Student: The target is the C-terminal domain of a beta-galactosidase from an uncultured Bacteroides species, and the starting design is an 87-residue minibinder.

Target sequence: DAGLLCIARHYEGEKILGIFNFSEYDKTARIQETDGIYRDMISGDKMEAVNVELPAYGFLYLKRDAAV

Starting binder sequence: MKIFKLKKKGENYFLYESPDGTWTSEVTKEPAPGSPDGRVLLIKIRISKKGKIIDDFEIIFDKKKKEILESKSYIEGARITYVQLFN

Predicted structure:
């Protein structure tokens, strides 16, 4: 029974991660993406997509920030 | 925290909504046809903003091989590059 799901999408040089917590527990998703800083499309907050914290039933929709 | 929150949940269905209600993400995750033991999953995801579809795709994923067997994107030019399931 998997509680966490991460799906990566590419479009026109853009990369988007969808990270879901389908469980009732707060979890940390260990993701192997070290290709830059991501921006949460809802909050605007920047984060690395390596150890991503998700509250119970959380969903994060992240777009790779092309800035350096 | 201003992230998507779960609004509705079924056995194989999850509906997420942003705090201001402008984004929705509709997810189904169920055994693929012909996989009664649940090893192969059919995952469908549709994301909308203000009633407009932003992303829409499905994958058939083998949990044992950790591989995408098939994928279909309903957004022209977009592709799925990997899927990771974990506890």
């Amino acid at each position: 029974d998997a509680g966490l799901l991460c799906i990566a999408r590419h479009y026109e040089g853009e990369k988007i991660l969808g990270i879901f917590n389908f469980s009732e527990y707060d979890k940390t998703a260990r993701i192997q993406e070290t290709d830059g800083i991501y921006r949460d499309m809802i909050s605007g907050d920047k984060m690395e997509a390596v150890n991503v914290e998700l509250p119970a039933y959380g969903f994060l929709y992240l777009k790779r920030d092309a800035a350096v | 925290m201003k992230i998507f929150k779960l609004k509705k949940k079924g056995e194989n269905y999850f509906l997420y909504e942003s705090p201001d209600g402008t984004w929705t993400s509709e997810v189904t995750k169920e055994p693929a046809p012909g996989s009664p033991d649940g090893r192969v999953l059919l995952i469908k995801i549709r994301i909308s903003k203000k009633g407009k579809i932003i992303d829409d795709f499905e994958i058939i994923f083998d949990k044992k091989k950790k591989e995408i067997l098939e994928s279909k994107s309903y957004i022209e030019g977009a592709r799925i590059t990997y899927v990771q399931l974990f506890n």

What is the site like?

Tutor: It is mostly strands and adjoining loops. Target F20, F22, Y57 and F59 offer an aromatic surface beside I42, while the target strand from L4 to Y11 pairs with the binder's C-terminal stretch. All structures and binding outcomes here are computed, not measured.

Student: The starting design is our first baseline. Binder N87, at the very end, only grazes target D1, A2, L4 and K27. Is the swap N87->D predicted to help or hurt?

Tutor: Neither, so the baseline stays. The aspartate just brushes target A2. This position probably engages too little for its charge to matter.

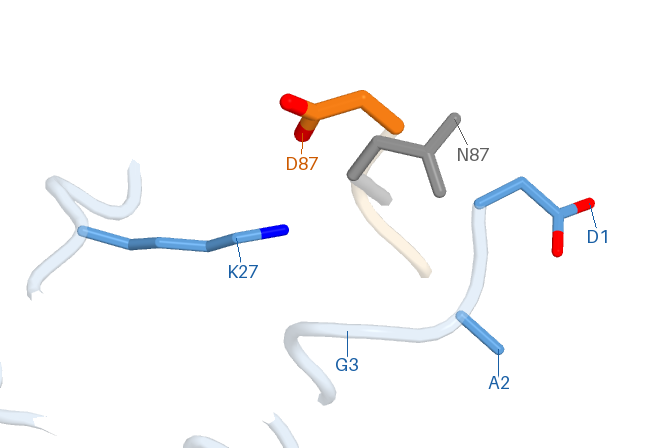
N87->D near target D1, A2 and K27, with the old side chain gray, the new one orange and target residues blue. Here and below, any dashes link polar atoms that lie close in one sampled model; the text goes by what most predictions agree on, which may be fewer bonds.

Student: Binder Y16, in strand 2, rests against target F20 and F59. Does Y16->V make the modelled binder less effective?

Tutor: No, about equally effective, and the swap is not kept. Valine holds target F59 but loses F20. Contacts also shift at the binder's N-terminus, so gains and losses may cancel.

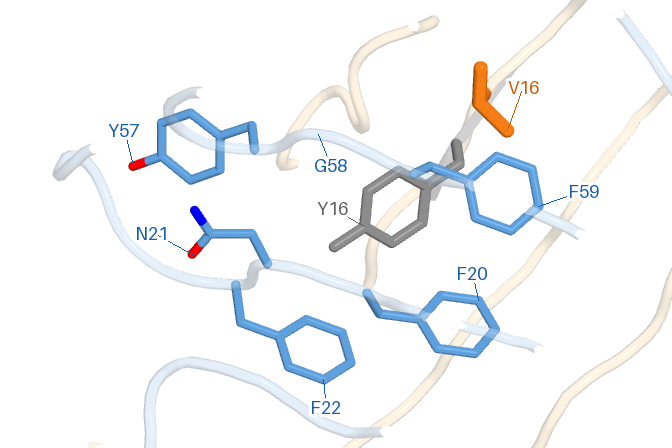
Y16->V among target F20, F22, Y57 and F59.

Student: Binder loop residue Q84 pairs its backbone with target C6 and hydrogen-bonds to the backbone of target R30. Does Q84->Y weaken or strengthen the predicted grip?

Tutor: Neither; the baseline stands. Tyrosine keeps the pairing, lies against target C6 and E33, and hydrogen-bonds to E33 instead of R30. That looks like an even exchange.

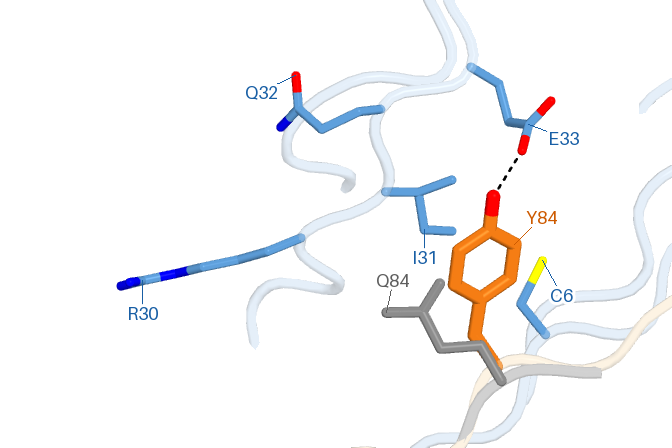
Q84->Y beside target C6, R30 and E33.

Student: Binder M1, in the opening loop, has no consistent partner on the target. Should we expect M1->L to help or hurt?

Tutor: It helps greatly in the prediction and becomes the baseline. Leucine settles against target D40, M47 and L60, and its backbone hydrogen-bonds to target D45. Binder K2 gains a backbone hydrogen bond to target D40 and contact with I42. A branched hydrophobic side chain, less flexible than methionine, plausibly anchors the whole terminus.

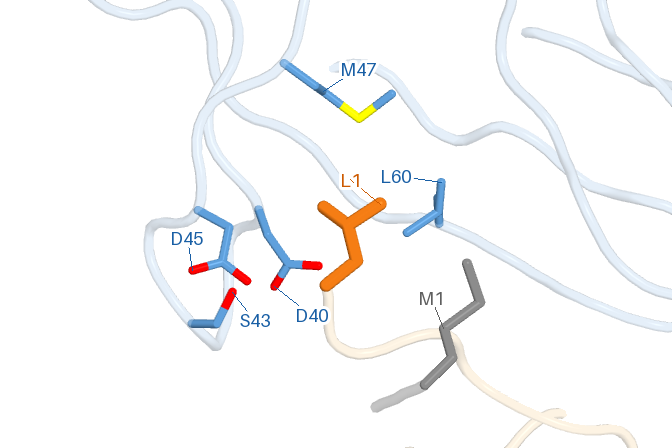
M1->L near target D40, D45, M47 and L60, with the old binder overlaid on the new pose.

Student: Binder I59, in strand 5, only skims target I7. Is I59->D predicted to make the binder less effective?

Tutor: Yes, less effective, so we retain isoleucine. Aspartate also skims target I7, which explains little. A charge may sit badly in hydrophobic surroundings, and aspartate is a poor strand former.

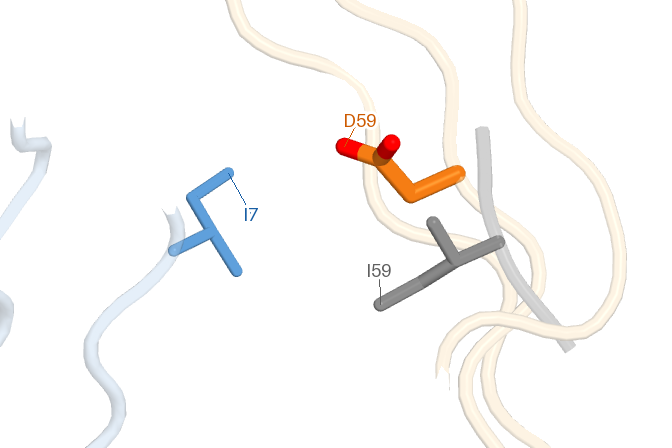
I59->D near target I7.

Student: Binder S25, in strand 3, touches target F59. Does S25->R weaken or strengthen the modelled grip?

Tutor: It weakens it greatly and is dropped. Arginine reaches target F20 and F59 and hydrogen-bonds to the backbone of Y57. However, binder F4 and L6 lose their backbone bonds to target F59 and Y57. The long, charged side chain probably crowds that strand pairing apart.

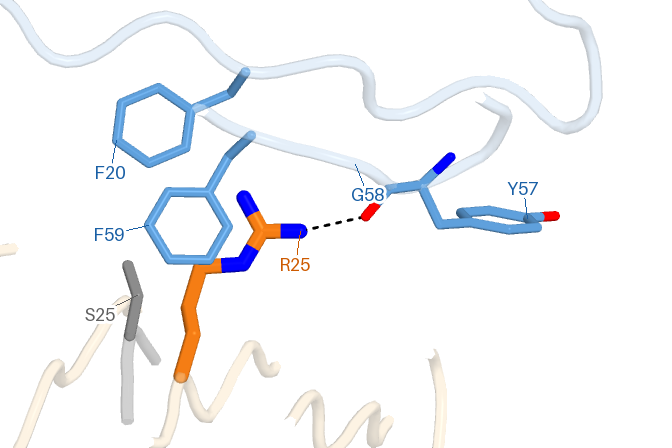
S25->R beside target F20, Y57 and F59.

Student: Binder F14, in strand 2, leans on target F22. By the predictions, does F14->L help or hurt?

Tutor: It hurts, so phenylalanine stays. Leucine still touches target F22, but binder Y16 loses its contact with that ring and its bond to target N21. An aromatic face at 14 may support the neighbouring contacts better.

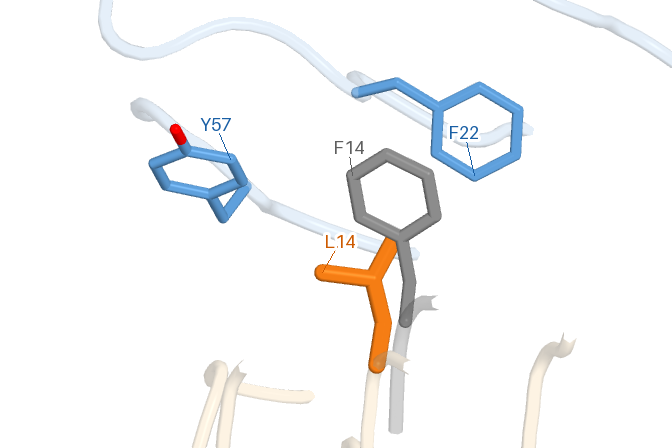
F14->L near target F22 and Y57.

Student: In this baseline, binder I80 in strand 7 only brushes target I7, A8 and R9. Would I80->M leave the binder less effective in the model?

Tutor: No, about equally effective, and it is not carried forward. Methionine contacts target I7 and R9 more fully, while binder L6 loses its backbone bond to target Y57. The two may offset each other.

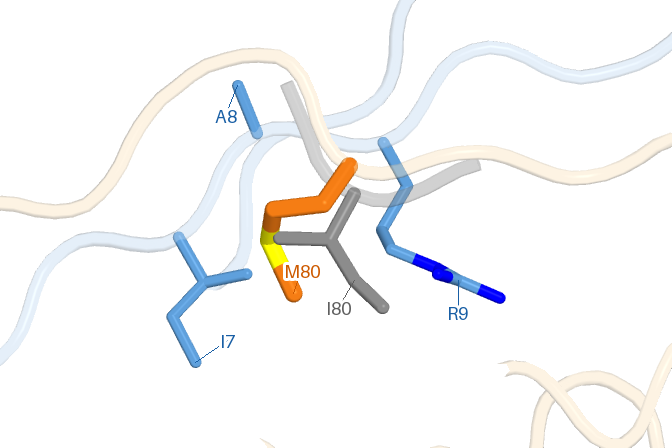
I80->M beside target I7, A8 and R9.

Student: Binder Y16 now touches target F20, F22, Y57, G58 and F59 and hydrogen-bonds to the backbone of N21. Does Y16->W weaken or strengthen the computed grip?

Tutor: It weakens it, leaving the baseline unchanged. Tryptophan keeps target F20, F22 and F59 and hydrogen-bonds to the backbone of Y57, but no longer nestles against Y57 and G58. Binder L6 also loses its backbone bond to target Y57. The double ring may be too bulky here.

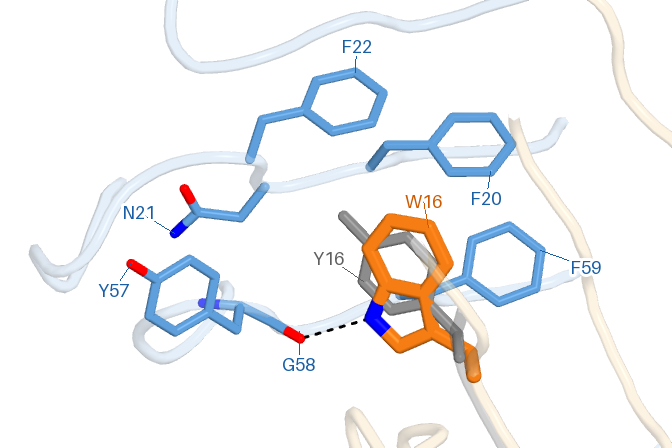
Y16->W among target F20, N21, F22, Y57 and F59.

Student: From that same tyrosine, with those same partners, is Y16->F predicted to help or hurt?

Tutor: It helps and joins L1 in the baseline. Phenylalanine keeps the contacts with target F20, F22, Y57, G58 and F59, giving up the bond to N21. A hydroxyl is costly to strip of water, and in this aromatic pocket its hydrogen bond may not repay that cost.

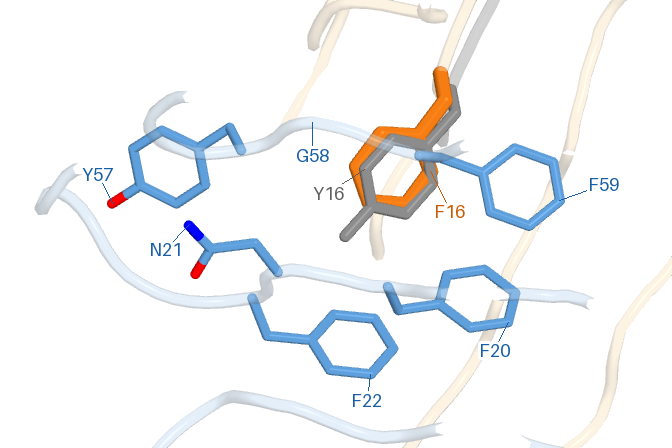
Y16->F among target F20, N21, F22, Y57 and F59.

Student: Binder loop residue F86 currently pairs its backbone with target R30 and lies against Q32. Is F86->M expected to make the binder less effective?

Tutor: No, about equally effective, so the baseline holds. Methionine preserves both interactions and adds contact with target R30. The backbone bond needs no ring, which may explain the tolerance.

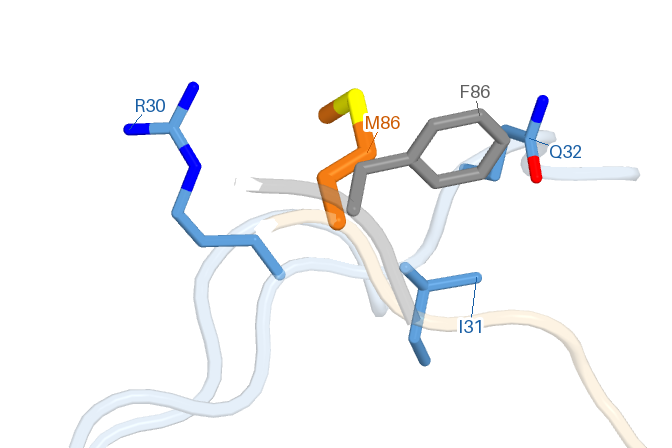
F86->M beside target R30, I31 and Q32.

Student: Binder F16 sits against target F20, F22, Y57, G58 and F59. Does F16->M weaken or strengthen the predicted grip?

Tutor: It weakens it and is set aside. Methionine loses target F20 and G58, and the pose shifts, with binder L1 and K2 losing their bonds to target D45 and D40. A flexible chain probably positions the binder less well than the ring does.

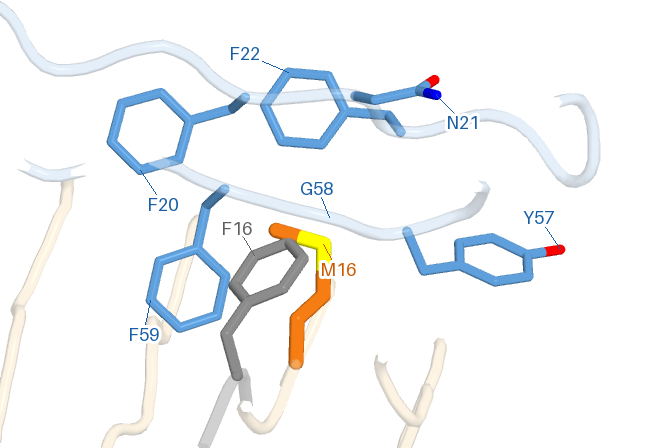
F16->M among target F20, F22, Y57, G58 and F59.

Student: Binder F4, in strand 1, touches target I42 and F59 and pairs its backbone with F59. In the model, does F4->V help or hurt?

Tutor: It hurts badly, so F4 remains. Valine keeps the same partners and pairing, though binder K2 loses its bond to target D40. The contacts hardly explain so large a drop; presumably valine covers much less hydrophobic surface.

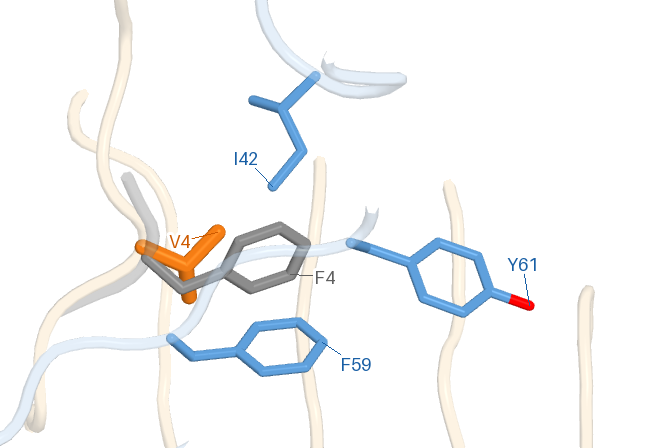
F4->V near target I42, F59 and Y61.

Student: Binder L1 rests on target M47, with a backbone bond to D45. Does L1->E make the binder less effective at binding, as computed?

Tutor: Yes, less effective, and leucine is kept. Glutamate finds no lasting contact, and binder K2 lets go of target D40, I42 and S43. A negative charge likely suits neither hydrophobic M47 nor the target's nearby aspartates.

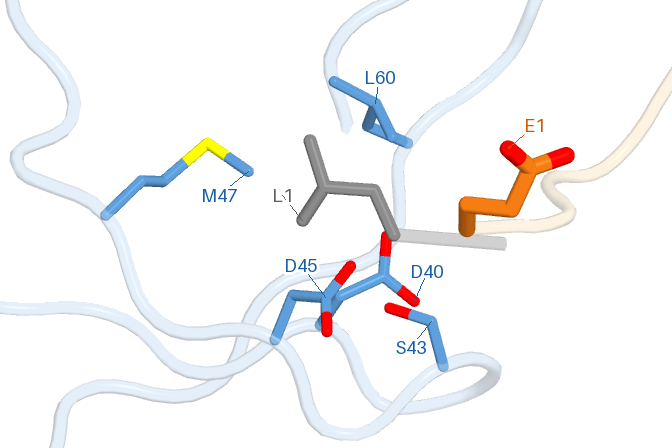
L1->E near target D40, D45, M47 and L60.

Student: Binder loop residue E76 only grazes target Y11. Should E76->N weaken or strengthen the modelled grip?

Tutor: It weakens it, so glutamate stays. Asparagine does contact target Y11, but binder I75 loses that ring and binder R79 loses its packing against target H10. With other bonds gained elsewhere, the cause is unclear.

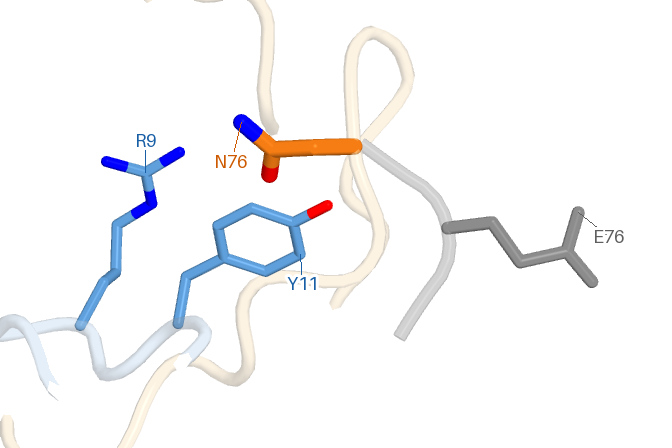
E76->N near target R9 and Y11.

Student: Binder K2, in the opening loop, bonds through its backbone to target D40 and touches I42 and S43. Is K2->Q predicted to help or hurt?

Tutor: Neither, and the baseline is unchanged. Glutamine reproduces all those interactions, suggesting that the backbone matters more here than the positive charge.

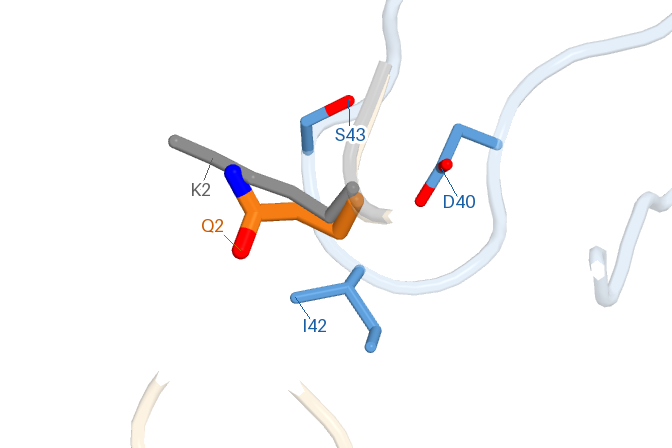
K2->Q beside target D40, I42 and S43.

Student: Binder F14 still leans on target F22. Does F14->W render the binder less effective in the predictions?

Tutor: No, about equally effective, and we stay with phenylalanine. Tryptophan keeps the contact with target F22. Together with the leucine trial, this suggests the position favors an aromatic ring and has room for a larger one.

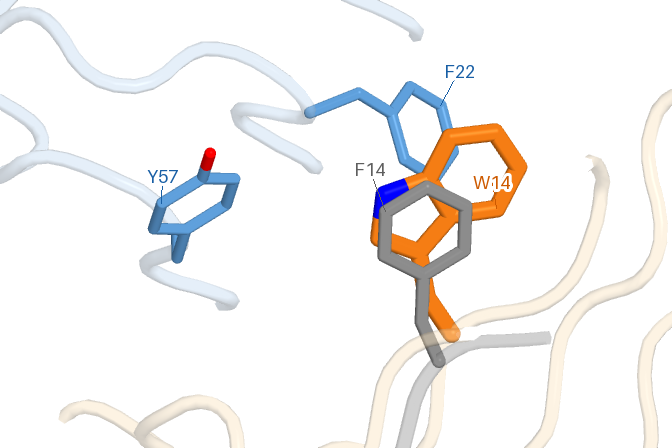
F14->W near target F22 and Y57.

Student: Binder F16 again has target F20, F22, Y57, G58 and F59 around it. Does F16->L weaken or strengthen the predicted grip?

Tutor: It weakens it greatly and is discarded. Leucine reaches only target F20 and F59, and binder L6 loses its backbone bond to target Y57. Leucine apparently cannot span the pocket. Valine was tolerated, but in the starting design, where tyrosine engaged less of the pocket and so perhaps had less to lose.

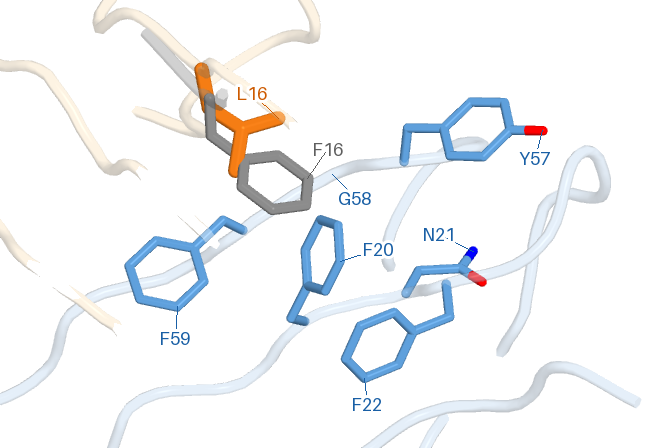
F16->L among target F20, F22, Y57, G58 and F59.

Student: Which design comes out best overall?

Tutor: The one carrying M1->L and Y16->F. It is predicted to bind far better than the start, and its modelled interface is confident.

Final binder sequence: LKIFKLKKKGENYFLFESPDGTWTSEVTKEPAPGSPDGRVLLIKIRISKKGKIIDDFEIIFDKKKKEILESKSYIEGARITYVQLFN

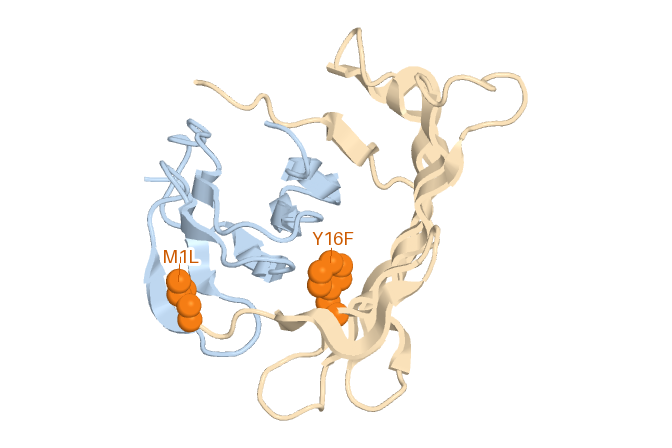
The whole final complex, with the target pale blue, the binder pale orange and the side chains that differ from the start as orange spheres.

Student: What does this target want from a binder?

Tutor: The predictions favor leucine at binder position 1, against target M47, with the binder's first two residues bonding through their backbones to target D45 and D40. They favor phenylalanine at 4, over target I42 and F59, and at 16, among target F20, F22, Y57, G58 and F59. Position 14 does well with either phenylalanine or tryptophan against target F22, and small serine suits position 25.

Backbone pairing holds both flanks: binder F4 and L6 with target F59 and Y57, and binder R79, T81 and V83 with target H10, A8 and C6. Binder positions 2, 80, 84, 86 and 87 each tolerate the one swap tried.

The predictions argue against acidic residues at binder 1 or 59, arginine at 25, valine at 4, leucine at 14 and asparagine at 76. With the N-terminus anchored, they also disfavor tryptophan, methionine and leucine at 16. Above all, they favor side chains that fit the hydrophobic surface closely without disturbing the backbone pairing around it.